# Recognition of a Micropruina SRPBCC protein by a helical minibinder

The target is an SRPBCC domain-containing protein from an unclassified Micropruina, and the sequence used may represent a single domain of it.

Target sequence: MTTVYTAELPIPVGAGAIWAVLVDPAQHTRLDDSGTVGTPVTEDLLSHAGQVFTMNMSWDDGTEVTRYRSDNHVTILVPQRSIAWMTALVGGPPLGWTWRYDLTPIDGGTEVTLTYDWTGTSEENIERFGVPNRTPEQLQATLLRLARLIAR

The binder is a miniprotein of 66 residues.

Starting design: MERFYEALERIAERHGNKELEEAAEILKEDPDSPEGEEAFDALMLYVKQGKFTKDELRELARGLAE

The two are predicted to dock like this:
């Protein structure tokens, strides 16, 4: 049973430029294709595991748009190497899935790997939140938006 | 080195996709305009549909460098 999606893309820039985007919650809406990830409530740059960044969110089920907030609990932060977080509803506990970026030096740039891992998500939360709610192709689109954002 | 819009044009022609050929032209002429943003969003729709190979995506990303 598949519980992890991963996408990767070589981006022809150094890790520092990519990292500057990833640790800035204000930039995350520019990576999102779904219209779900809005502006940050908390605008502090991310510098250590244990931080929580709160985002304004929109969910359109086809009938109604629901606005809500997410609390994203940073679990890993190794500067210019790795950042990961677990999503929660604001004020609530982590829901069981994680987002992770890994930056690996390659000749002529950086390979960026984006991992969506719902291994720890309960059957209840899988049903409640429609997990997985992203495809590997959507992860790939995010990486291409990241590449474009950095190139500008 | 192949620029992004050149790679996109070549890939769009390979796919027989006129919408992406038009997007490449817009991204060549006016990439930071509202029309350029819309053209890039059109490309992302096809990326999300899984229509490009990994090699094609790498060619596009490589072109964004210069």
């Amino acid at each position: 049973m598949t519980t992890v999606y991963t996408a990767e893309l070589p981006i022809p820039v150094g890790a520092g430029a990519i990292w500057a985007v990833l640790v800035d919650p204000a930039q995350h809406t520019r990576l999102d294709d779904s219209g779900t990830v809005g502006t940050p409530v908390t605008e502090d740059l991310l510098s250590h595991a244990g931080q929580v960044f709160t985002m304004n969110m929109s969910w359109d089920d086809g009938t109604e748009v629901t606005r809500y907030r997410s609390d994203n609990h940073v679990t890993i932060l190794v500067p210019q190497r790795s950042i990961a977080w677990m999503t929660a509803l604001v004020g609530g506990p982590p829901l069981g899935w994680t987002w992770r970026y890994d930056l690996t030096p390659i000749d002529g740039g950086t390979e960026v790997t984006l991992t969506y891992d719902w291994t720890g998500t309960s059957e209840e939360n899988i049903e409640r939140f429609g997990v997985p709610n992203r495809t590997p192709e959507q992860l790939q689109a995010t990486l291409l938006r990241l590449a474009r954002l950095i190139a500008r | 080195m192949e620029r992004f819009y050149e790679a996109l044009e070549r890939i769009a022609e390979r796919h027989g996709n006129k919408e992406l050929e038009e997007a490449a032209e817009i991204l060549k002429e006016d990439p930071d305009s509202p029309e350029g943003e819309e053209a890039f969003d059109a490309l992302m729709l096809y990326v999300k549909q899984g229509k490009f190979t990994k090699d094609e995506l790498r060619e596009l990303a490589r072109g964004l460098a210069e």

Every structure and outcome described here is predicted, and none comes from measurement.

The starting design lays its third and fourth helices against the target's C-terminal helix and a strand near the target's N-terminus. Binder Asp32, Glu37 and Asp41 form salt bridges along a row of target arginines, Arg145, Arg148 and Arg152. Binder Phe40, Met44, Val47 and Leu64 cover the target helix from Ala141 to Arg148, while binder Lys48 lies beside target Asp33. From helix 4, binder Lys54, Arg58, Ala61 and Ala65 follow the target chain from Glu8 to Pro12. This design is the current lead until a mutant surpasses it.

## Asp41→Ser

The predicted consequence of Asp41→Ser is greatly weakened binding. The aspartate, on helix 3, forms a salt bridge with target Arg145, which the short, neutral serine only grazes. The lost charge pair is the likely cause, and a new contact between binder Leu64 and target Ala151 does not compensate.

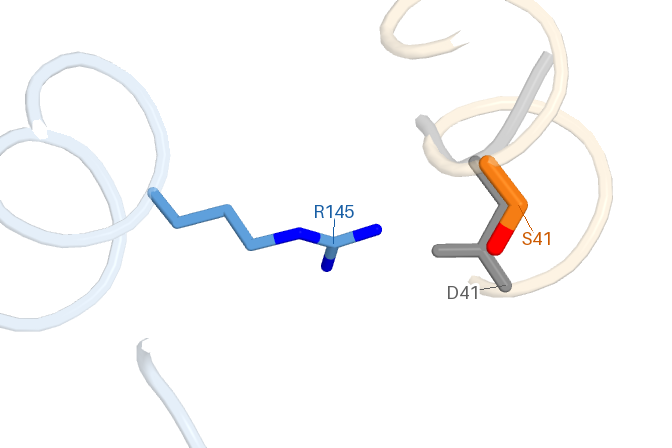
Asp41→Ser beside target Arg145, with the old side chain gray, the new one orange and target residues blue. Throughout, dashed lines are the polar contacts of just the one model drawn; the discussion ignores those that don't recur across predictions.

## Met44→Trp and Leu64→Trp

For Met44→Trp with Leu64→Trp, the computed verdict is strongly destabilizing for binding. In the current lead, Met44 rests against target Ala141, Leu144 and Arg145, and Leu64 against target Ala147 and Arg148. The mutant cannot be placed reliably on the target. Crowding by the large indole rings is plausible, but neither change can be singled out.

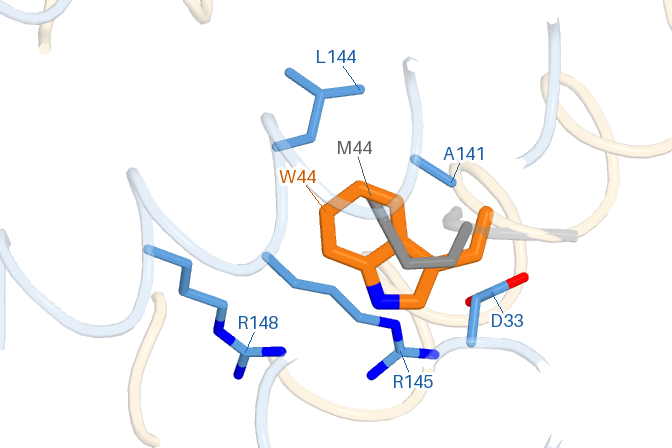
Met44→Trp with target Ala141, Leu144 and Arg145.

## Phe40→Tyr

Predicted binding after Phe40→Tyr remains comparable. The phenylalanine, on helix 3, lies along target Arg145 and Arg148. Tyrosine keeps the Arg148 contact and hydrogen-bonds to the backbone of target Leu144. The exchange appears to be an even one, and the current lead keeps phenylalanine.

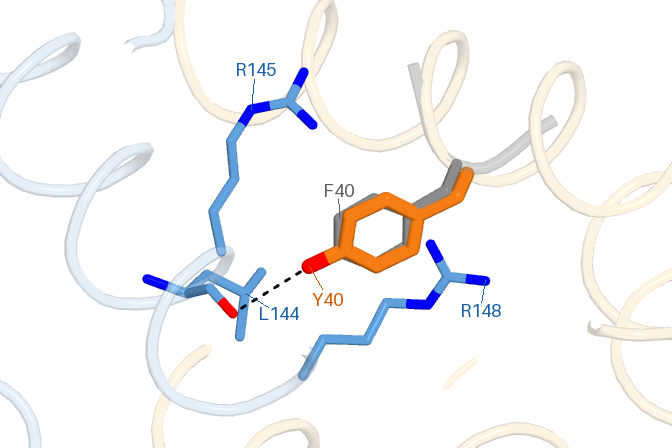
Phe40→Tyr with target Leu144, Arg145 and Arg148.

## Glu37→Phe

Glu37→Phe is predicted to weaken binding. The glutamate, on helix 3, forms salt bridges with target Arg148 and Arg152, whereas phenylalanine only leans on Arg152. An aromatic face seems a poor substitute for a carboxylate between these positive charges.

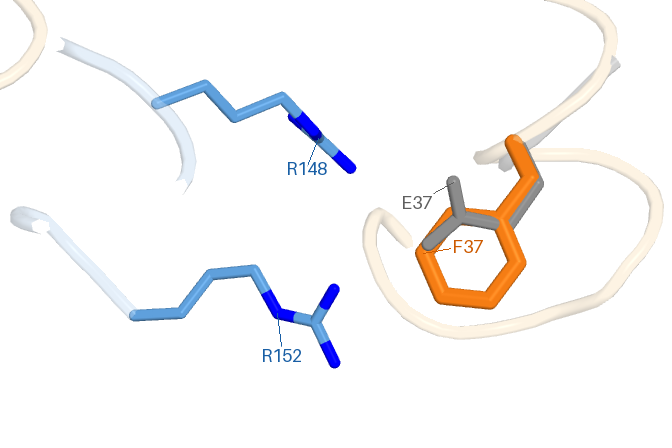
Glu37→Phe with target Arg148 and Arg152.

## Glu37→Arg

The Glu37→Arg change is modelled as destabilizing for binding. The salt bridges to target Arg148 and Arg152 disappear, and the new side chain finds no lasting partner, as expected of a cation facing other cations. Together with the phenylalanine mutant, this suggests that the position needs negative charge.

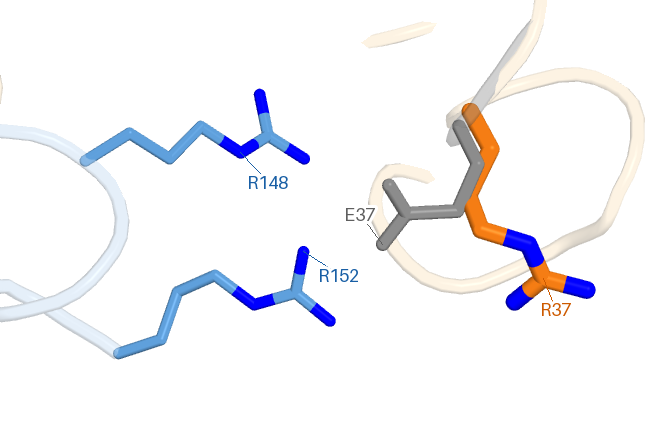
Glu37→Arg with target Arg148 and Arg152.

## Lys48→His

After Lys48→His, predicted binding deteriorates sharply. The lysine extends from helix 3 across target Asp33, Gln138 and Ala141, and histidine retains only Gln138. Being shorter and mostly uncharged, it probably gives up both reach and attraction to the target aspartate.

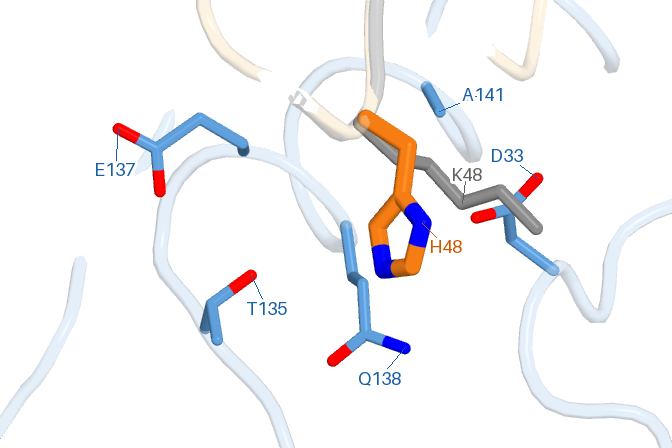
Lys48→His with target Asp33, Gln138 and Ala141.

## Met44→Asp

The expected consequence of Met44→Asp is weaker binding. Aspartate gains a salt bridge with target Arg145, but loses methionine's contacts with target Ala141 and Leu144 and sits close to target Asp33. Repulsion between the acids, and the cost of partly burying a charge, may outweigh the new pairing.

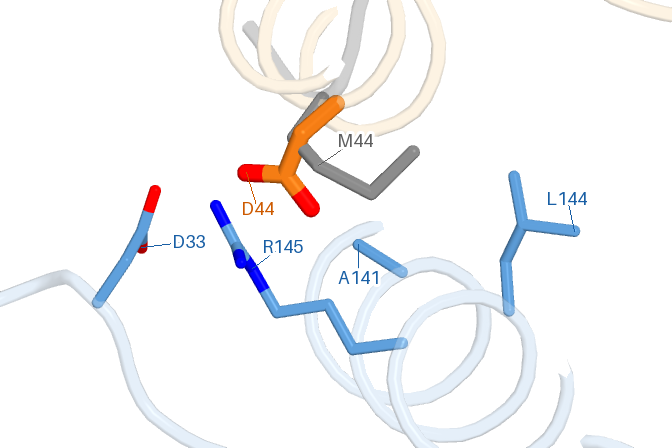
Met44→Asp with target Asp33, Ala141, Leu144 and Arg145.

## Glu37→Asp and Leu57→Ile

For Glu37→Asp with Leu57→Ile, the computed verdict is stabilizing for binding. The shorter acid keeps the salt bridges to target Arg148 and Arg152. On helix 4, isoleucine retains leucine's contact with target Gln140 and also reaches target Leu144. The gain could come from a less flexible acid, from added hydrophobic contact, or from both. This mutant becomes the current lead, and both changes carry forward.

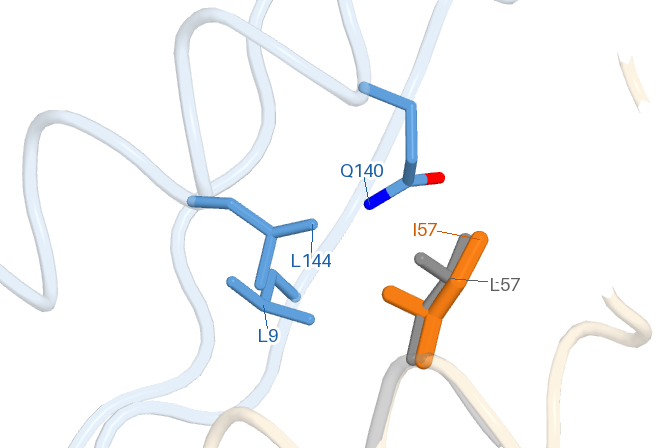
Leu57→Ile with target Leu9, Gln140 and Leu144.

## Met44→Ala

Modelled binding after Met44→Ala stays comparable to that of the current lead. Alanine gives up most of methionine's contact with the target helix. Binder Val47 and Ile57 also leave target Leu144, but binder Leu43 meets it instead, and binder Leu64 gains target Ala151. These adjustments may explain why so central a methionine seems dispensable. The change is not kept.

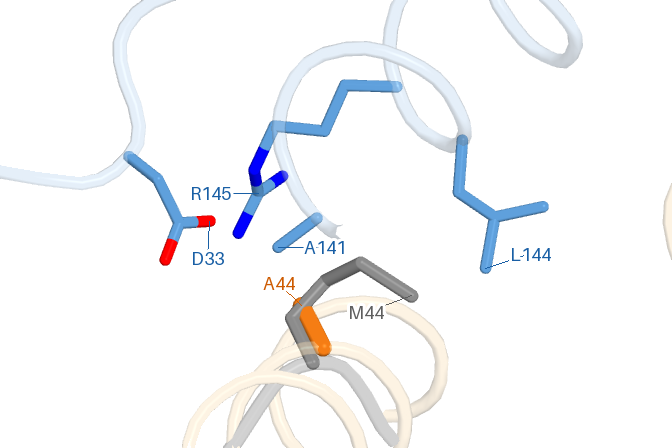
Met44→Ala with target Asp33, Ala141, Leu144 and Arg145.

## Lys48→Arg

Lys48→Arg is predicted to preserve binding. In the current lead, the lysine forms a salt bridge with target Asp33 and hydrogen-bonds to its backbone. Arginine keeps the salt bridge and the contact with target Gln138, though it loses the backbone bond and approaches the like charge of target Arg145. Either long cation appears adequate, and lysine stays.

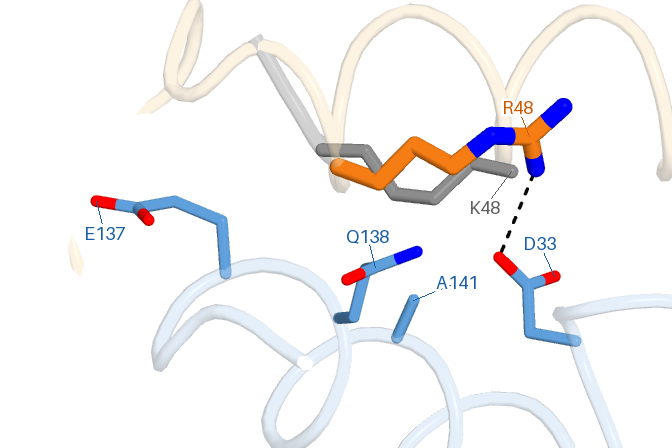
Lys48→Arg with target Asp33, Gln138 and Ala141.

## Asp37→Gln and Lys48→Tyr

The pairing of Asp37→Gln with Lys48→Tyr is modelled as strongly destabilizing for binding. Both positions trade salt bridges for hydrogen bonds, Gln37 to target Arg148 and Tyr48 to target Asp33. Binder Phe40, Val47 and Ile57 also lose contact with target Leu144. Neutral hydrogen bonds apparently cannot replace the charge pairs, although this mutant does not show how the loss divides between the changes.

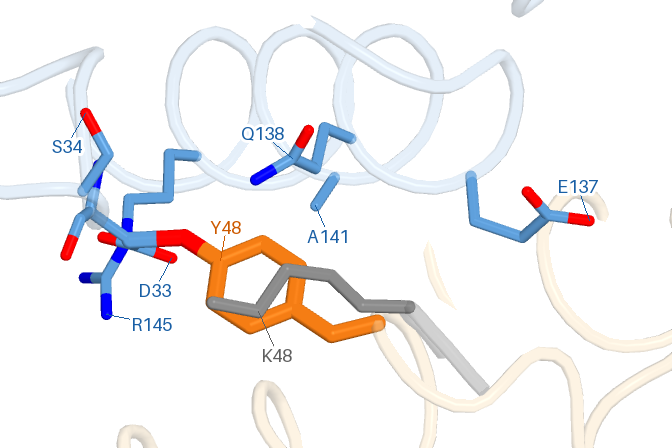
Lys48→Tyr with target Asp33, Gln138 and Ala141.

## Asp32→Glu and Met44→Tyr

After Asp32→Glu and Met44→Tyr, predicted binding deteriorates. Asp32, in a binder loop, holds target Arg152 through a salt bridge and a backbone hydrogen bond, while glutamate makes no persistent contact. Neighbouring binder Pro31 loses its backbone hydrogen bond to target Arg148. Tyr44 touches target Leu144 and Arg145, and binder Phe40 loses both. The disengaged loop, the bulky ring or both could be responsible.

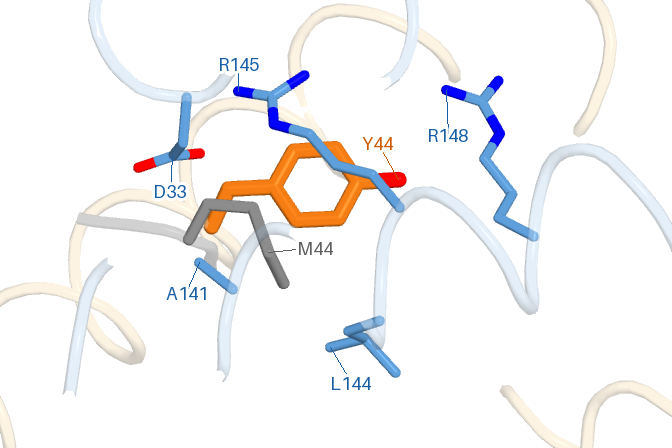
Met44→Tyr with target Ala141, Leu144, Arg145 and Arg148.

## Ala65→Phe

The predicted consequence of Ala65→Phe is stronger binding. Alanine, near the end of helix 4, touches only target Pro12. Phenylalanine reaches target Ile11, Pro12 and Val13 on one side and target Ala147, Ile150 and Ala151 on the other. It appears to fill a hydrophobic hollow between the end of the strand and the helix, outweighing the contacts that binder Val47 and Ile57 lose with target Leu144. This mutant becomes the current lead.

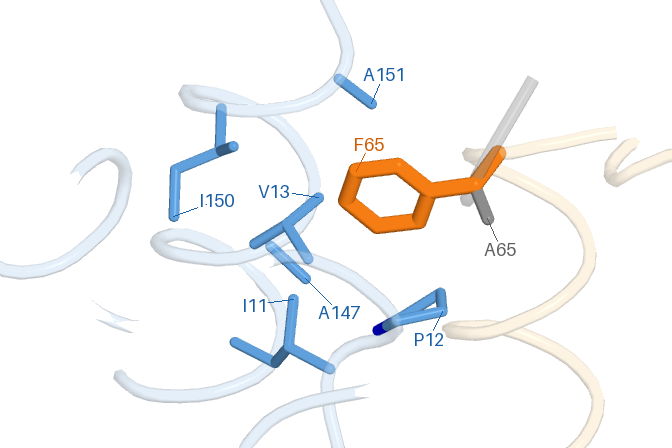
Ala65→Phe with target Ile11, Pro12, Val13, Ala147, Ile150 and Ala151.

## Leu27→Val

For Leu27→Val, the computed verdict is neutral for binding. This helix 2 leucine only brushes target Arg148, so little seems to be lost when the shorter valine falls out of reach. The current lead is unchanged.

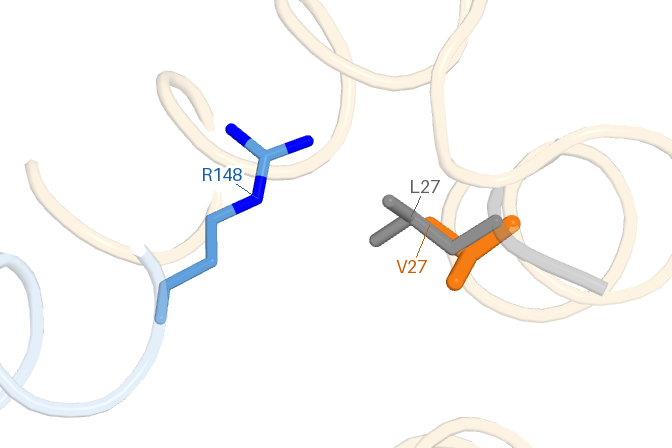
Leu27→Val with target Arg148.

## Asp37→Gln

Predicted binding declines after Asp37→Gln alone. The salt bridges to target Arg148 and Arg152 fade to marginal contacts, and binder Phe40 leaves target Leu144. Charge again seems to be what this position supplies. The larger loss when Lys48→Tyr accompanies this change suggests that the tyrosine has its own cost, though the two mutants derive from different leads.

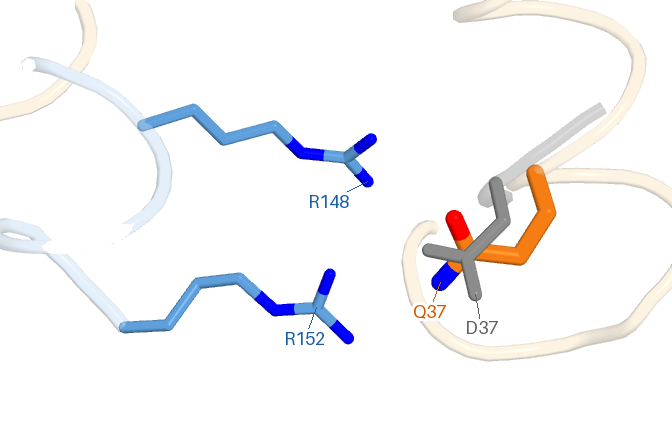
Asp37→Gln with target Arg148 and Arg152.

## Ala61→Lys and Phe65→Trp

Together, Ala61→Lys and Phe65→Trp are expected to weaken binding. Lysine keeps alanine's contact with target Leu9 and hydrogen-bonds to target Gln140 and the backbone of target Glu8. Tryptophan stays by target Ile11 and Pro12, but leaves the target helix for target Pro10, Ile106 and Gly108. The whole binder shifts, losing contacts that include its Lys54 salt bridge to target Glu8. Either larger side chain might force the shift, and the added hydrogen bonds do not appear to repay it.

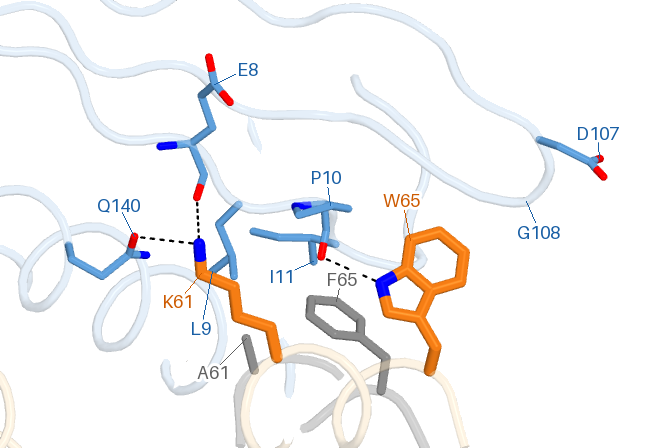
Ala61→Lys and Phe65→Trp with target Glu8 to Ile11, Gly108 and Gln140, the old binder superimposed on the new pose.

## Glu22→Arg and Arg58→Glu

The combination of Glu22→Arg and Arg58→Glu is modelled as neutral for binding. Position 22, on helix 2, does not engage the target with either residue. At position 58, glutamate rests on target Pro10 as arginine does, which suggests a contact indifferent to charge. Neither change is kept.

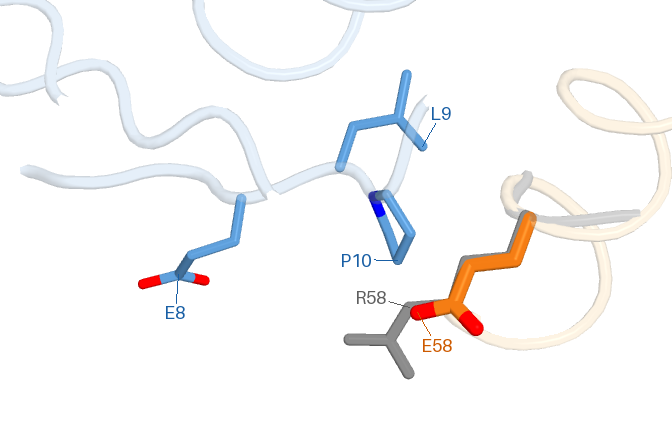
Arg58→Glu with target Glu8, Leu9 and Pro10.

## Asp32→Gln and Arg58→Val

After Asp32→Gln and Arg58→Val, computed binding is much the same. Glutamine replaces the salt bridge to target Arg152 with a hydrogen bond, and valine maintains the contact with target Pro10. The loop's charge may be expendable because binder Asp37 also pairs with that arginine. The current lead stands.

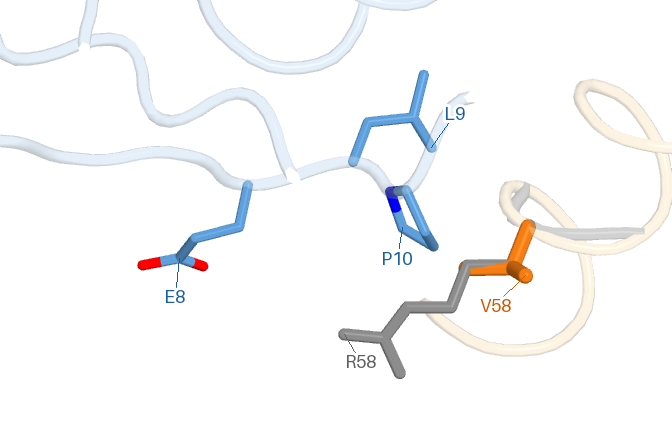
Arg58→Val with target Glu8, Leu9 and Pro10.

## Met44→Gln and Arg58→Phe

The predicted consequence of Met44→Gln with Arg58→Phe is preserved binding. Glutamine gives up methionine's contacts with target Leu144 and Arg145, but hydrogen-bonds to target Asp33 and the backbone of target Ala141. Unlike aspartate, it brings no negative charge to this spot. Phenylalanine extends the position 58 contact from target Pro10 to Leu9. There is no net gain, and neither change is adopted.

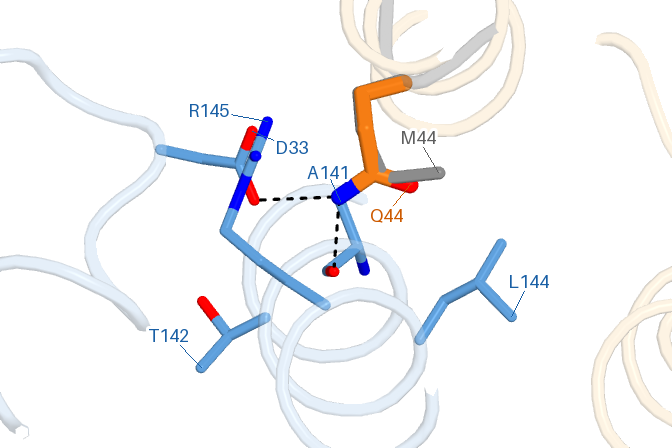
Met44→Gln with target Asp33, Ala141, Leu144 and Arg145.

## The final design

The best design overall carries Glu37→Asp, Leu57→Ile and Ala65→Phe. It is predicted to bind far better than the starting design, and its interface is modelled with confidence.

Final sequence: MERFYEALERIAERHGNKELEEAAEILKEDPDSPEGDEAFDALMLYVKQGKFTKDEIRELARGLFE

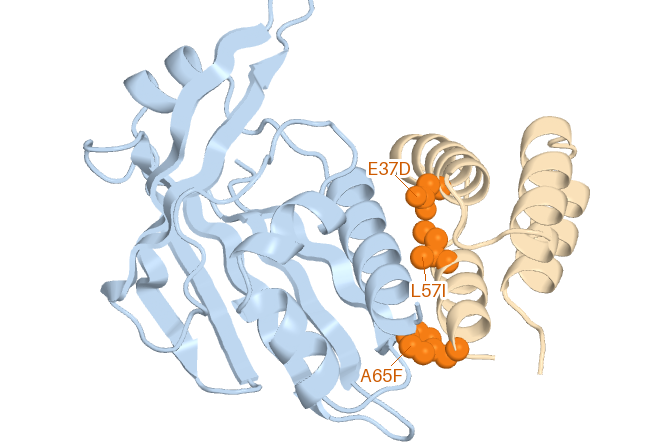
The final complex, with the target pale blue, the binder pale orange and the side chains that differ from the start as orange spheres.

## What the target asks of a binder

The predictions favor matched charges. Binder position 41 calls for an acid facing target Arg145, and position 37 for an acid facing target Arg148 and Arg152. Position 48 calls for a long cation, lysine or arginine, beside target Asp33. Every mutant that removes or reverses one of these charges is predicted to bind less well.

They also favor phenylalanine at binder position 65, in the nonpolar hollow lined by target Ile11 to Val13, Ala147, Ile150 and Ala151. Isoleucine at 57 and aspartate at 37 are favored as a pair, their separate contributions unknown.

Other binder positions allow more freedom. Position 40 accepts phenylalanine or tyrosine, and position 44 accepts methionine, alanine or, in a double mutant, glutamine. Double mutants also suggest that position 32 tolerates glutamine and that position 58 takes charged, branched or aromatic residues.

The predictions discourage an acid at binder position 44, close to target Asp33. They also advise caution with added bulk, since mutants with large aromatics at 44, tryptophan at 64 or 65, or lysine at 61 all fare worse, although none of those changes is tested alone.